A tyrosine on a short helix sat at the heart of the site that a nanobody was modelled against on a peptidase inhibitor from Pseudomonas. Around it lay neighbouring loops and a second helix bearing a glutamate and a leucine. None of these nanobodies was made or assayed, so all structures and binding effects are computed predictions.

Target sequence: MPNNPDQCDVSVAQYTLGQKCTPELLEEVRALANGAPVRATGPTYPSTFDRRPRRINLHTNADRIIISIHCG

Starting nanobody: QVQLQESGGGLVQAGGSLRLSCAASGRTFSTLLMGWYRQAPGKEREFVATINQGGGTLYADSVKGRFTISRDNAKNTVYLQMNSLKPEDTAVYYCAAIDPRRVGYYLRNPTIYDYWGQGTQVTVSS

Co-folded model of the target and the binder:
Amino acid sequence: MPNNPDQCDVSVAQYTLGQKCTPELLEEVRALANGAPVRATGPTYPSTFDRRPRRINLHTNADRIIISIHCG
Amino acid sequence: QVQLQESGGGLVQAGGSLRLSCAASGRTFSTLLMGWYRQAPGKEREFVATINQGGGTLYADSVKGRFTISRDNAKNTVYLQMNSLKPEDTAVYYCAAIDPRRVGYYLRNPTIYDYWGQGTQVTVSS
């Protein structure tokens, strides 16, 4: 269970580090996070300026490989 | 170190139900990602379902809506409720576990799991 219900639980997505980010992987993470919002970020994705503390962000490099995970 | 033991397999008619249990020994059960795999004769071991430490679940498409994975951390046990069973579900069912702090793996890949039970046979007759 997450320690703070106002923050996302990054641990549910930690297994994705090093994987190619695909729409299927995003749906997999959403299921594992009990429907929490999940998106990909990085140089090949549109930037936004919003912050959503319960959203899981899978941050990718230029090859869409997941290199970090954060809430926002 | 975690040891896993499955139970609850058996012979059942198509359309029937079974509930598999997997008892775990070890003081880290509540922190483990738990899963079920199955292997039919002559086939590769395939993913069935997984449940993470927070209760999030993932299912193979072939079982979605018919099978439910759950866990009881007080009893160190993971369950697989199997409803609407089909002959195609006939297999040895294995319980598996991995420390979710590991990275760079695919949950559906059986080779990544650190701990395995011995398996329990489920046979669904037509």
């Amino acid at each position: 269970m997450p320690n703070n219900p106002d923050q996302c639980d990054v641990s549910v997505a930690q297994y994705t580090l090093g994987q190619k980010c695909t729409p299927e992987l995003l749906e997999e993470v959403r299921a594992l996070a009990n429907g929490a919002p999940v998106r990909a970020t990085g140089p090949t994705y549109p930037s936004t300026f919003d912050r959503r503390p319960r959203r899981i962000n899978l941050h990718t490099n230029a090859d869409r490989i997941i290199i970090s995970i954060h809430c926002g | 170190q975690v040891q896993l033991q499955e139970s609850g397999g058996g012979l059942v008619q198509a359309g029937g139900s079974l509930r598999l249990s997997c008892a775990a020994s070890g003081r880290t059960f509540s922190t483990l990602l738990m899963g079920w795999y199955r292997q039919a004769p002559g086939k590769e071991r395939e993913f069935v379902a997984t449940i993470n430490q927070g209760g999030g679940t993932l299912y193979a498409d072939s079982v979605k809506g018919r099978f439910t994975i759950s866990r009881d951390n007080a009893k160190n046990t993971v369950y697989l409720q199997m409803n609407s069973l089909k002959p195609e579900d006939t297999a040895v069912y294995y319980c598996a576990a991995i420390d979710p702090r590991r990275v760079g793996y695919y949950l559906r890949n059986p080779t990544i799991y650190d701990y395995w039970g011995q398996g329990t046979q489920v046979t669904v007759s037509s």

Residues were numbered sequentially along each chain, not by an antibody scheme. At the start, the nanobody's CDR3 loop lay along target Tyr15, Leu17 and Gln19 and reached across to Glu28 and Leu32, which its CDR2 loop also touched. Each round mutated the parent sequence, meaning the best design up to that point.

## Round 1: Gly54 and Val103

Binder Gly54, which only grazed target Asn34, was mutated to Lys, and Val103, which rested on target Leu17, to Tyr. The pair scored above the starting design and became the parent sequence. Lys54 formed a salt bridge with target Asp9, lay against Asp9 and Val12, and made a backbone hydrogen bond to Asn34. Tyr103 spread across target Gln14, Tyr15 and Leu17, while binder Arg101 gained a backbone hydrogen bond to Gln14. Charge pairing and wider coverage may both have helped, but this round could not separate them.

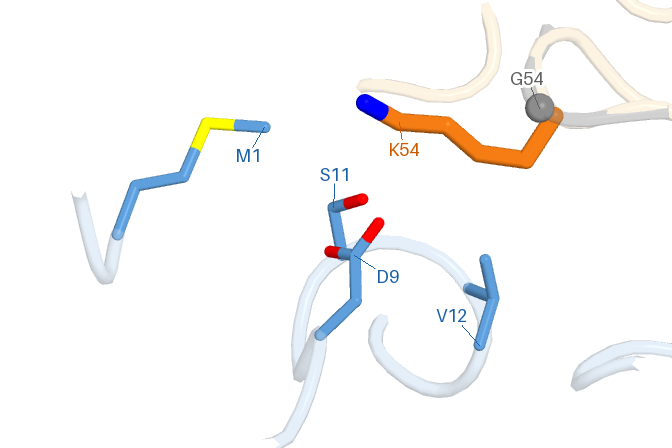
Gly54 to Lys, with the old residue in gray, the new side chain in orange, and target Met1, Asp9, Ser11 and Val12 in blue. These views use one predicted model apiece and draw its polar contacts as dashes; the description keeps to bonds found in a majority of the models.

## Round 2: Arg102

Arg102 to Leu changed a CDR3 residue at the fringe of target Gln14 and Tyr15. Predicted binding was weaker, and the mutation was dropped. Leu102 only brushed Tyr15, and binder Arg101 lost its bond to Gln14. A long, charged side chain may have suited this peripheral position better than a hydrophobic one.

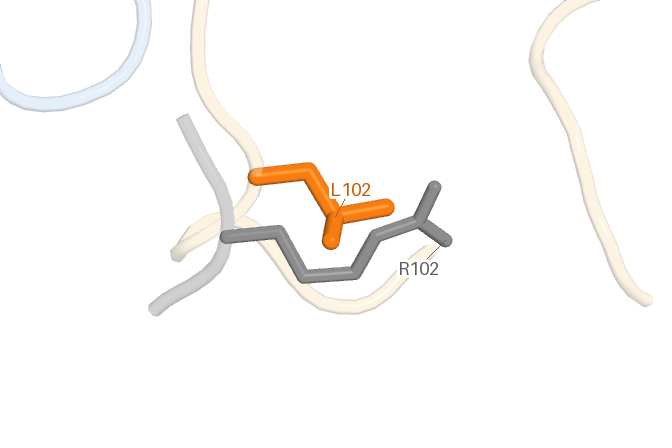
Arg102 to Leu, with no target residue near enough to draw.

## Round 3: Leu58

In CDR2, Leu58 sat against target Glu28 and Leu32 and was mutated to Ile. The variant scored about level with the parent sequence and was not adopted. Ile58 kept both contacts, and binder Asn52 gained packing against Leu32. The two hydrophobic isomers apparently covered this patch of helix about equally well.

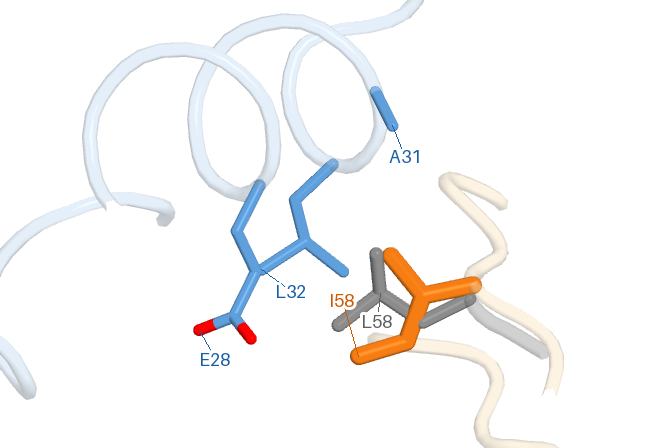
Leu58 to Ile beside target Glu28, Ala31 and Leu32.

## Round 4: Tyr105

Binder Tyr105, which leaned on target Tyr15 and made a backbone hydrogen bond to Gln19, became Leu. The modelled interaction got stronger, and Leu105 was carried forward. It kept both contacts and restored a backbone-to-backbone bond with Tyr15 seen in the starting design, although binder Leu107 came away from target Leu32. The smaller side chain may have let the two main chains settle together.

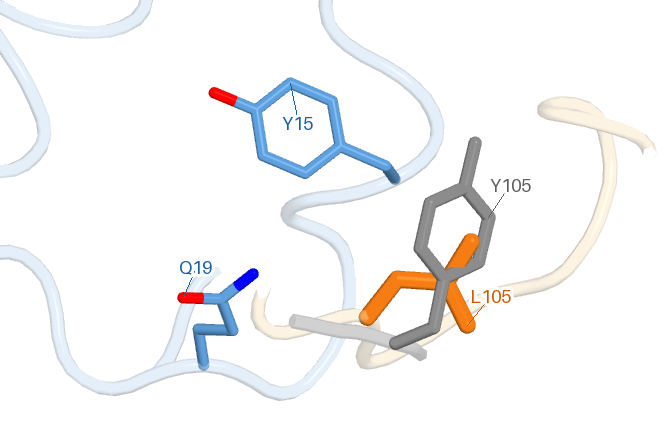
Tyr105 to Leu with target Tyr15 and Gln19.

## Round 5: Leu58

Leu58 to Ser put a small polar group where the binder had rested on target Glu28. The variant scored far below the parent sequence and was discarded. It could not be placed reliably on the target, so its contacts were unknown. Since Ile had been tolerated, the position probably needed hydrophobic bulk.

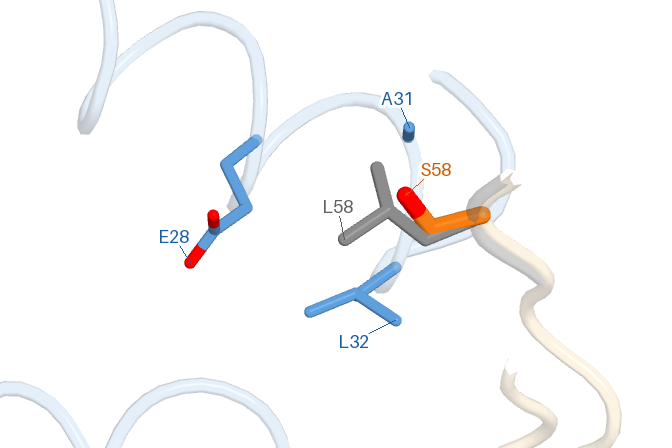
Leu58 to Ser, laid onto the parent sequence's pose, with target Glu28, Ala31 and Leu32.

## Round 6: Gly56

Gly56 in CDR2 skimmed target Ala31, Leu32 and Asn34 and was mutated to Met. Predicted binding was much weaker, so Gly stayed. No dependable binding geometry emerged. There may have been no room for a side chain beside the target helix, or the loop may have needed backbone angles that favor glycine.

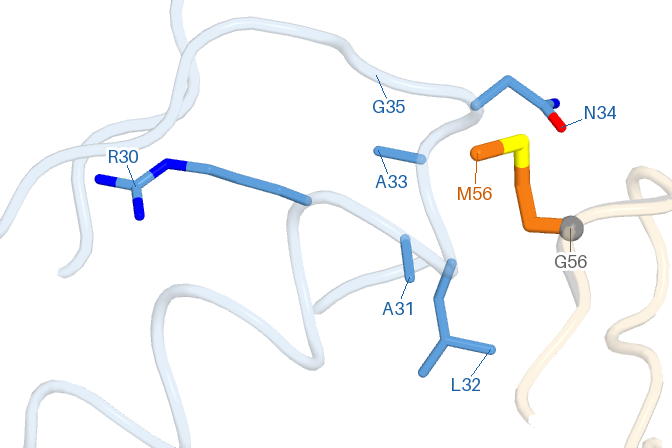
Gly56 to Met, overlaid on the parent sequence's pose, beside target Arg30 through Gly35.

## Round 7: Arg108

Arg108 to Ile replaced the binder's salt-bridge partner for target Glu28. The modelled interaction got much weaker, and the mutation was rejected. The nanobody's placement became uncertain. A short, uncharged side chain cannot pair with a carboxylate, which suggested that the bridge had been an important anchor.

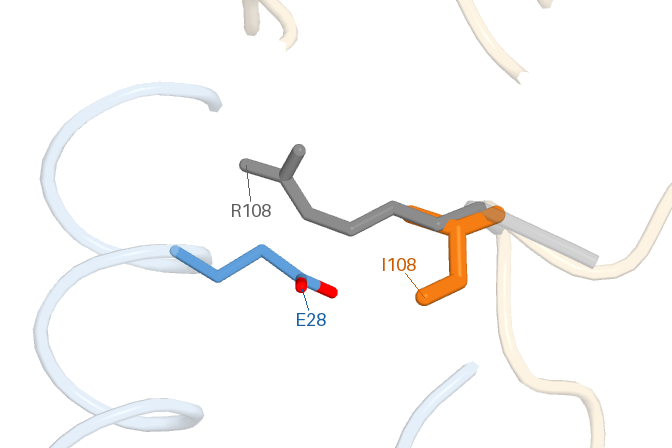
Arg108 to Ile with target Glu28.

## Round 8: Tyr103

Binder Tyr103, then in contact with target Gln14 and Leu17, was mutated to Leu. This scored below the parent sequence, which kept its Tyr. Leu103 still met Leu17 but no longer Gln14, so the aromatic ring's value probably lay in spanning both.

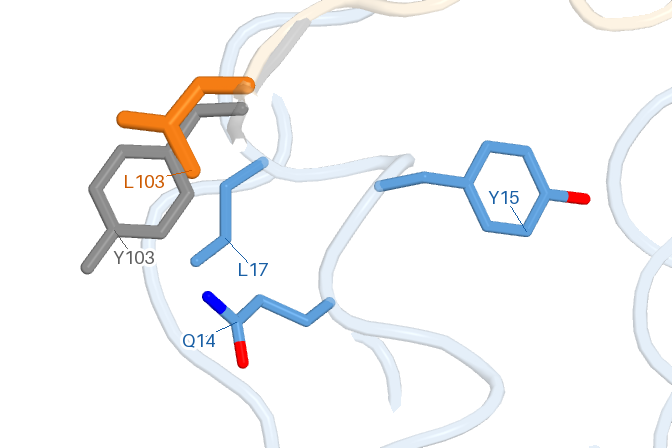
Tyr103 to Leu near target Gln14, Tyr15 and Leu17.

## Round 9: Arg101

Arg101 to Met altered a binder residue whose backbone was hydrogen-bonded to target Gln14. Predicted binding was essentially unchanged, and the parent sequence stood. Met101 lacked that bond but lay against target Ser11 and Gln14, perhaps an even trade.

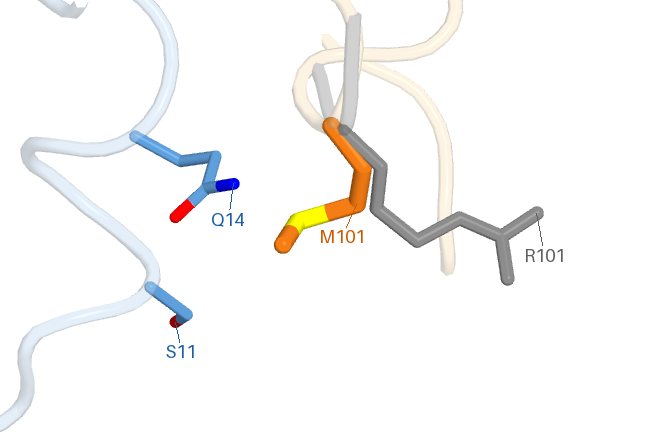
Arg101 to Met with target Ser11 and Gln14.

## Round 10: Gly104

Gly104 in CDR3, hydrogen-bonded main chain to main chain with target Tyr15 and Leu17, was mutated to Ile. The result scored far below the parent sequence and was set aside. The model found no convincing way to seat it. Such bonds require a close approach, which a branched side chain probably obstructed.

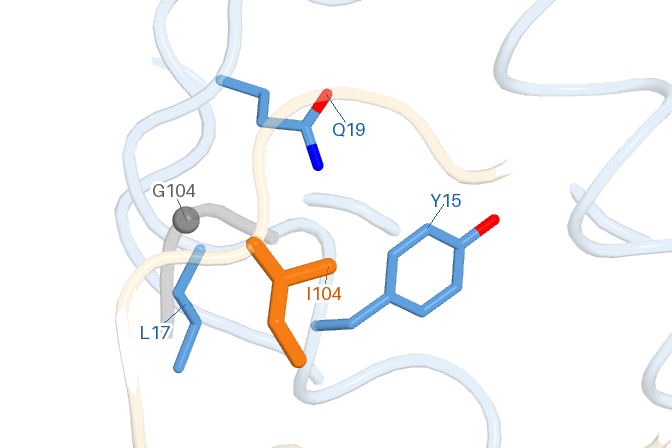
Gly104 to Ile among target Tyr15, Leu17 and Gln19.

## Round 11: Gly56 and Arg101

Gly56 to Phe was combined with Arg101 to Ser. The binder's glycine had lightly touched target Ala31, Leu32 and Asn34, and its arginine had made the backbone bond to Gln14. Predicted binding was far weaker, and neither mutation was kept. With no reliable complex to inspect, the cause remained open, though round 6 made crowding at position 56 the likelier one.

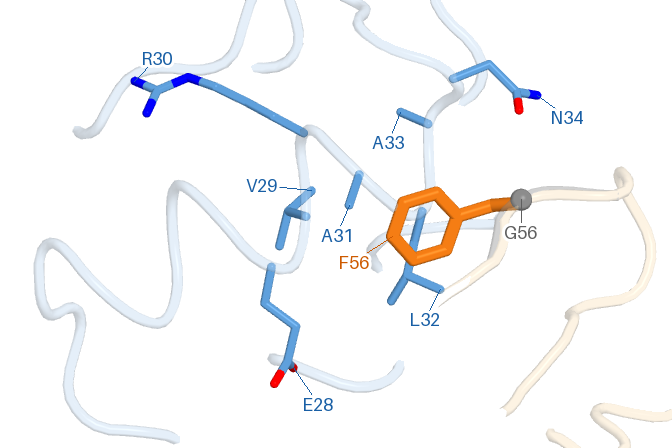
Gly56 to Phe, superimposed on the parent sequence's pose, beside target Glu28 through Asn34.

## Round 12: Arg102

Binder Arg102, still in glancing contact with target Gln14 and Tyr15, became Lys. The modelled interaction held about steady, and Arg was retained. Lys102 brushed the same two residues. Set against the Leu variant, this suggested that charge or polarity mattered more here than arginine itself.

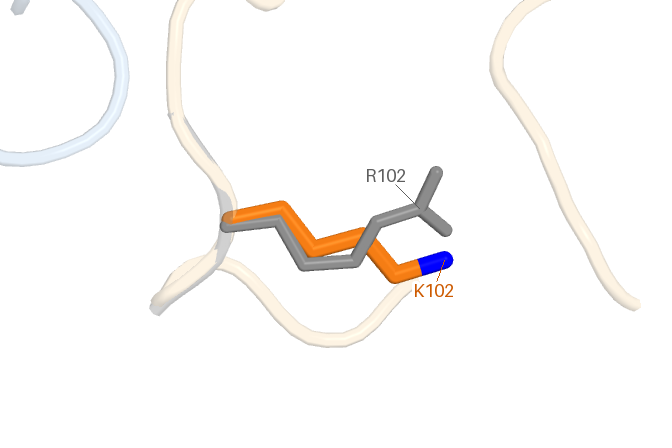
Arg102 to Lys, with no target residue within drawing range.

## Round 13: Gln53

Gln53 to Thr shortened a CDR2 side chain that was hydrogen-bonded to target Ser11. The variant scored below the parent sequence and went no further. Thr53 made no lasting contact with the target. Although it could form hydrogen bonds, it was probably too short to reach the serine.

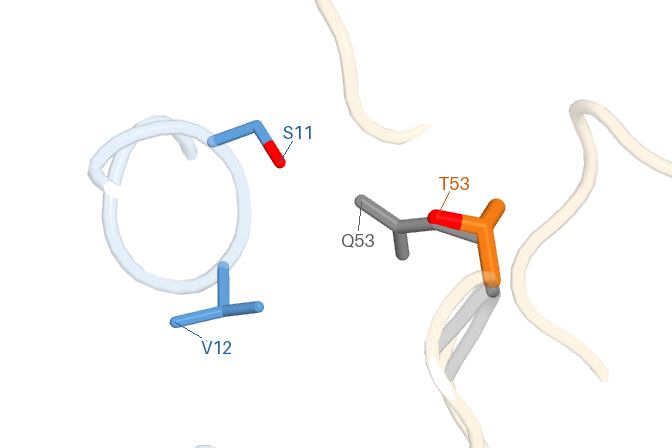
Gln53 to Thr with target Ser11 and Val12.

## Round 14: Gly56 and Leu107

Binder Gly56, at the edge of target Ala31, Leu32 and Asn34, was mutated to Asn, and Leu107, which pressed on target Tyr15, to Phe. The modelled interaction got far weaker, and both were dropped. The complex was too uncertain to assign contacts. Losing the glycine could have been enough, so the effect of Phe107 remained unknown.

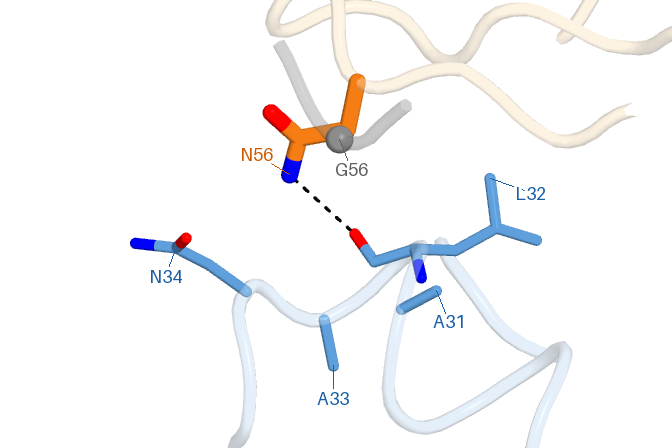
Gly56 to Asn beside target Ala31, Leu32, Ala33 and Asn34.

## Round 15: Gln53 and Arg101

Gln53 to Phe and Arg101 to His changed the binder residues bonded to target Ser11 and Gln14, respectively. Together they scored far below the parent sequence and were not kept. Phe53 lay against Ser11 without a hydrogen bond, His101 had no persistent contact, and binder Lys54 lost its packing against target Asp9. These losses may have added up, but neither mutation could be singled out.

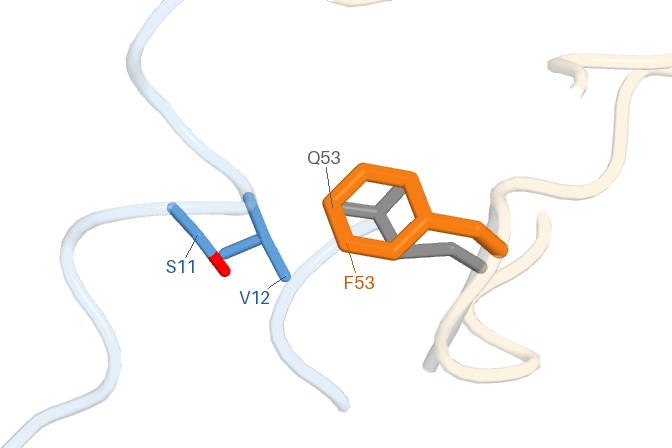
Gln53 to Phe near target Ser11 and Val12.

## Round 16: Ile112

Ile112 in CDR3, which had no stable contact with the target, was mutated to Thr. Predicted binding was stronger, and this variant became the parent sequence. Thr112 did not engage the target either, so the contacts did not explain the gain.

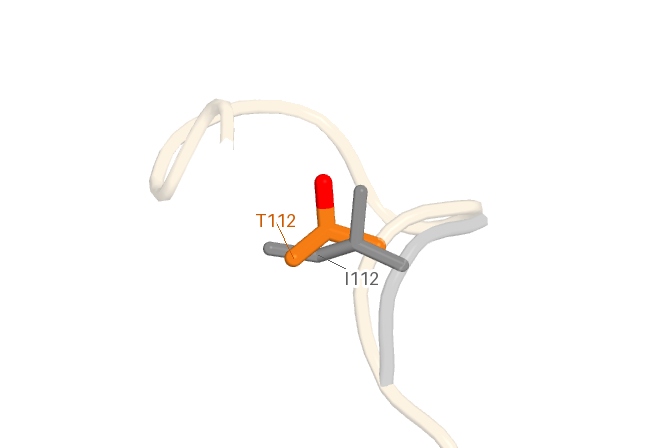
Ile112 to Thr, with no target residue close enough to show.

## Round 17: Gln53

Gln53 to Lys exchanged the binder amide bonded to target Ser11 for a charged amine. The modelled interaction got weaker, so Gln remained. Lys53 only grazed Ser11, suggesting that length alone could not substitute for the amide's hydrogen-bonding geometry.

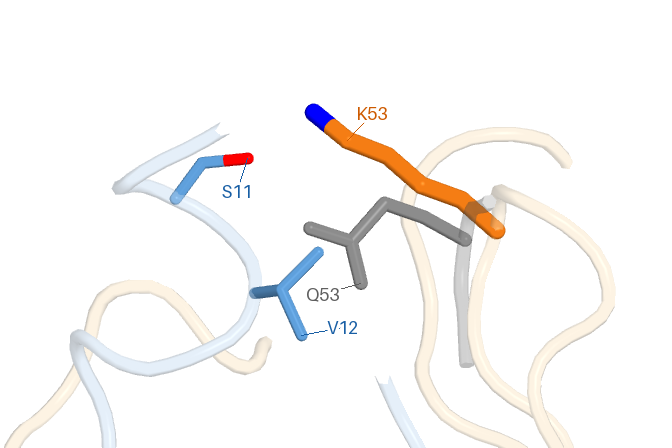
Gln53 to Lys alongside target Ser11 and Val12.

## Round 18: Gln53

Binder Gln53, the hydrogen-bond partner of target Ser11, was next mutated to Leu. It scored below the parent sequence and was left behind. Leu53, similar in size but nonpolar, held no consistent contact. Every replacement tried here had lost the Ser11 bond, making that the likely shared cost.

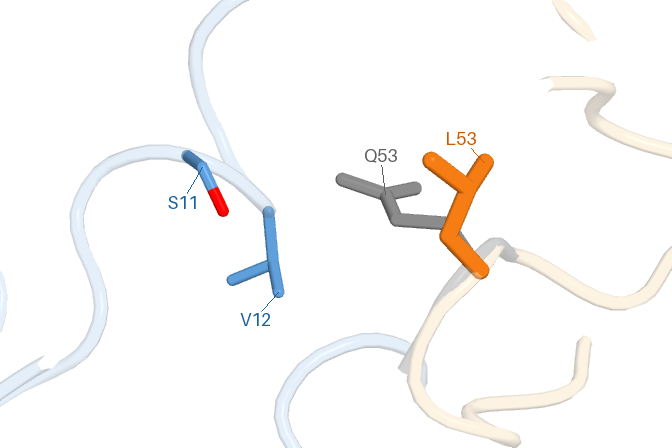
Gln53 to Leu with target Ser11 and Val12.

## Round 19: Gly56

Gly56 to Leu added a branched side chain where the binder passed lightly over target Ala31, Leu32 and Asn34. Predicted binding was much weaker, and the mutation was discarded. Like every other variant lacking this glycine, it had no trustworthy placement, consistent with a tight space or a turn that depended on glycine.

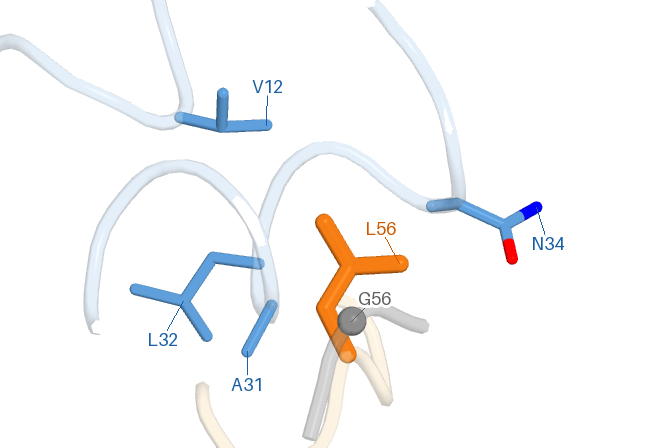
Gly56 to Leu near target Val12, Ala31, Leu32 and Asn34.

## The resulting design

The best design came from round 16 and carried Gly54 to Lys, Val103 to Tyr, Tyr105 to Leu and Ile112 to Thr. It scored far above the starting nanobody, and its interface was predicted with moderate confidence.

Final sequence: QVQLQESGGGLVQAGGSLRLSCAASGRTFSTLLMGWYRQAPGKEREFVATINQKGGTLYADSVKGRFTISRDNAKNTVYLQMNSLKPEDTAVYYCAAIDPRRYGLYLRNPTTYDYWGQGTQVTVSS

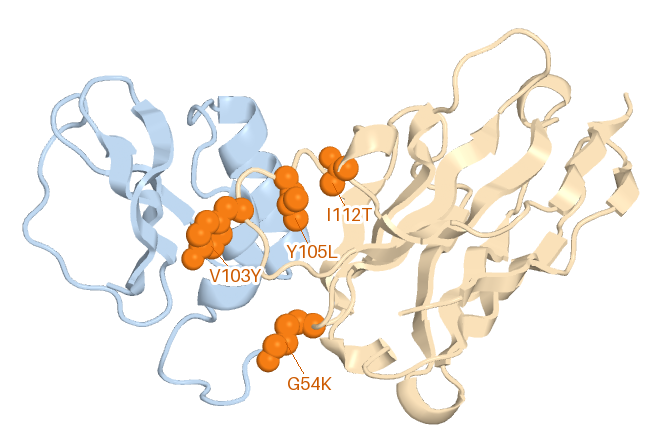
The whole final complex, with the target in pale blue, the binder in pale orange and the side chains that differ from the start as orange spheres.

In CDR3, the predictions favored close backbone pairing with target Tyr15 and Leu17, through Gly at binder position 104 and Leu rather than Tyr at 105. Around these, Tyr103 covered target Gln14 and Leu17, Tyr106 met Gln19, Leu107 rested on Tyr15, and Arg108 paired with Glu28. Binder position 102 accepted Arg or Lys, 101 tolerated Met, and Thr was preferred to Ile at 112 for no evident reason.

In CDR2, they favored Gln53 for its bond to target Ser11, Gly at 56, and Leu or Ile at 58 against target Glu28 and Leu32. Binder Asn52 bonded to the backbone of Leu32, and Lys54 paired with target Asp9, though its benefit was never isolated. The changes most clearly to avoid were bulky side chains in place of binder Gly56 or Gly104, a small polar residue at 58 and loss of the charge at 108. Replacing Gln53, or putting Leu at 102 or 103, also weakened predicted binding.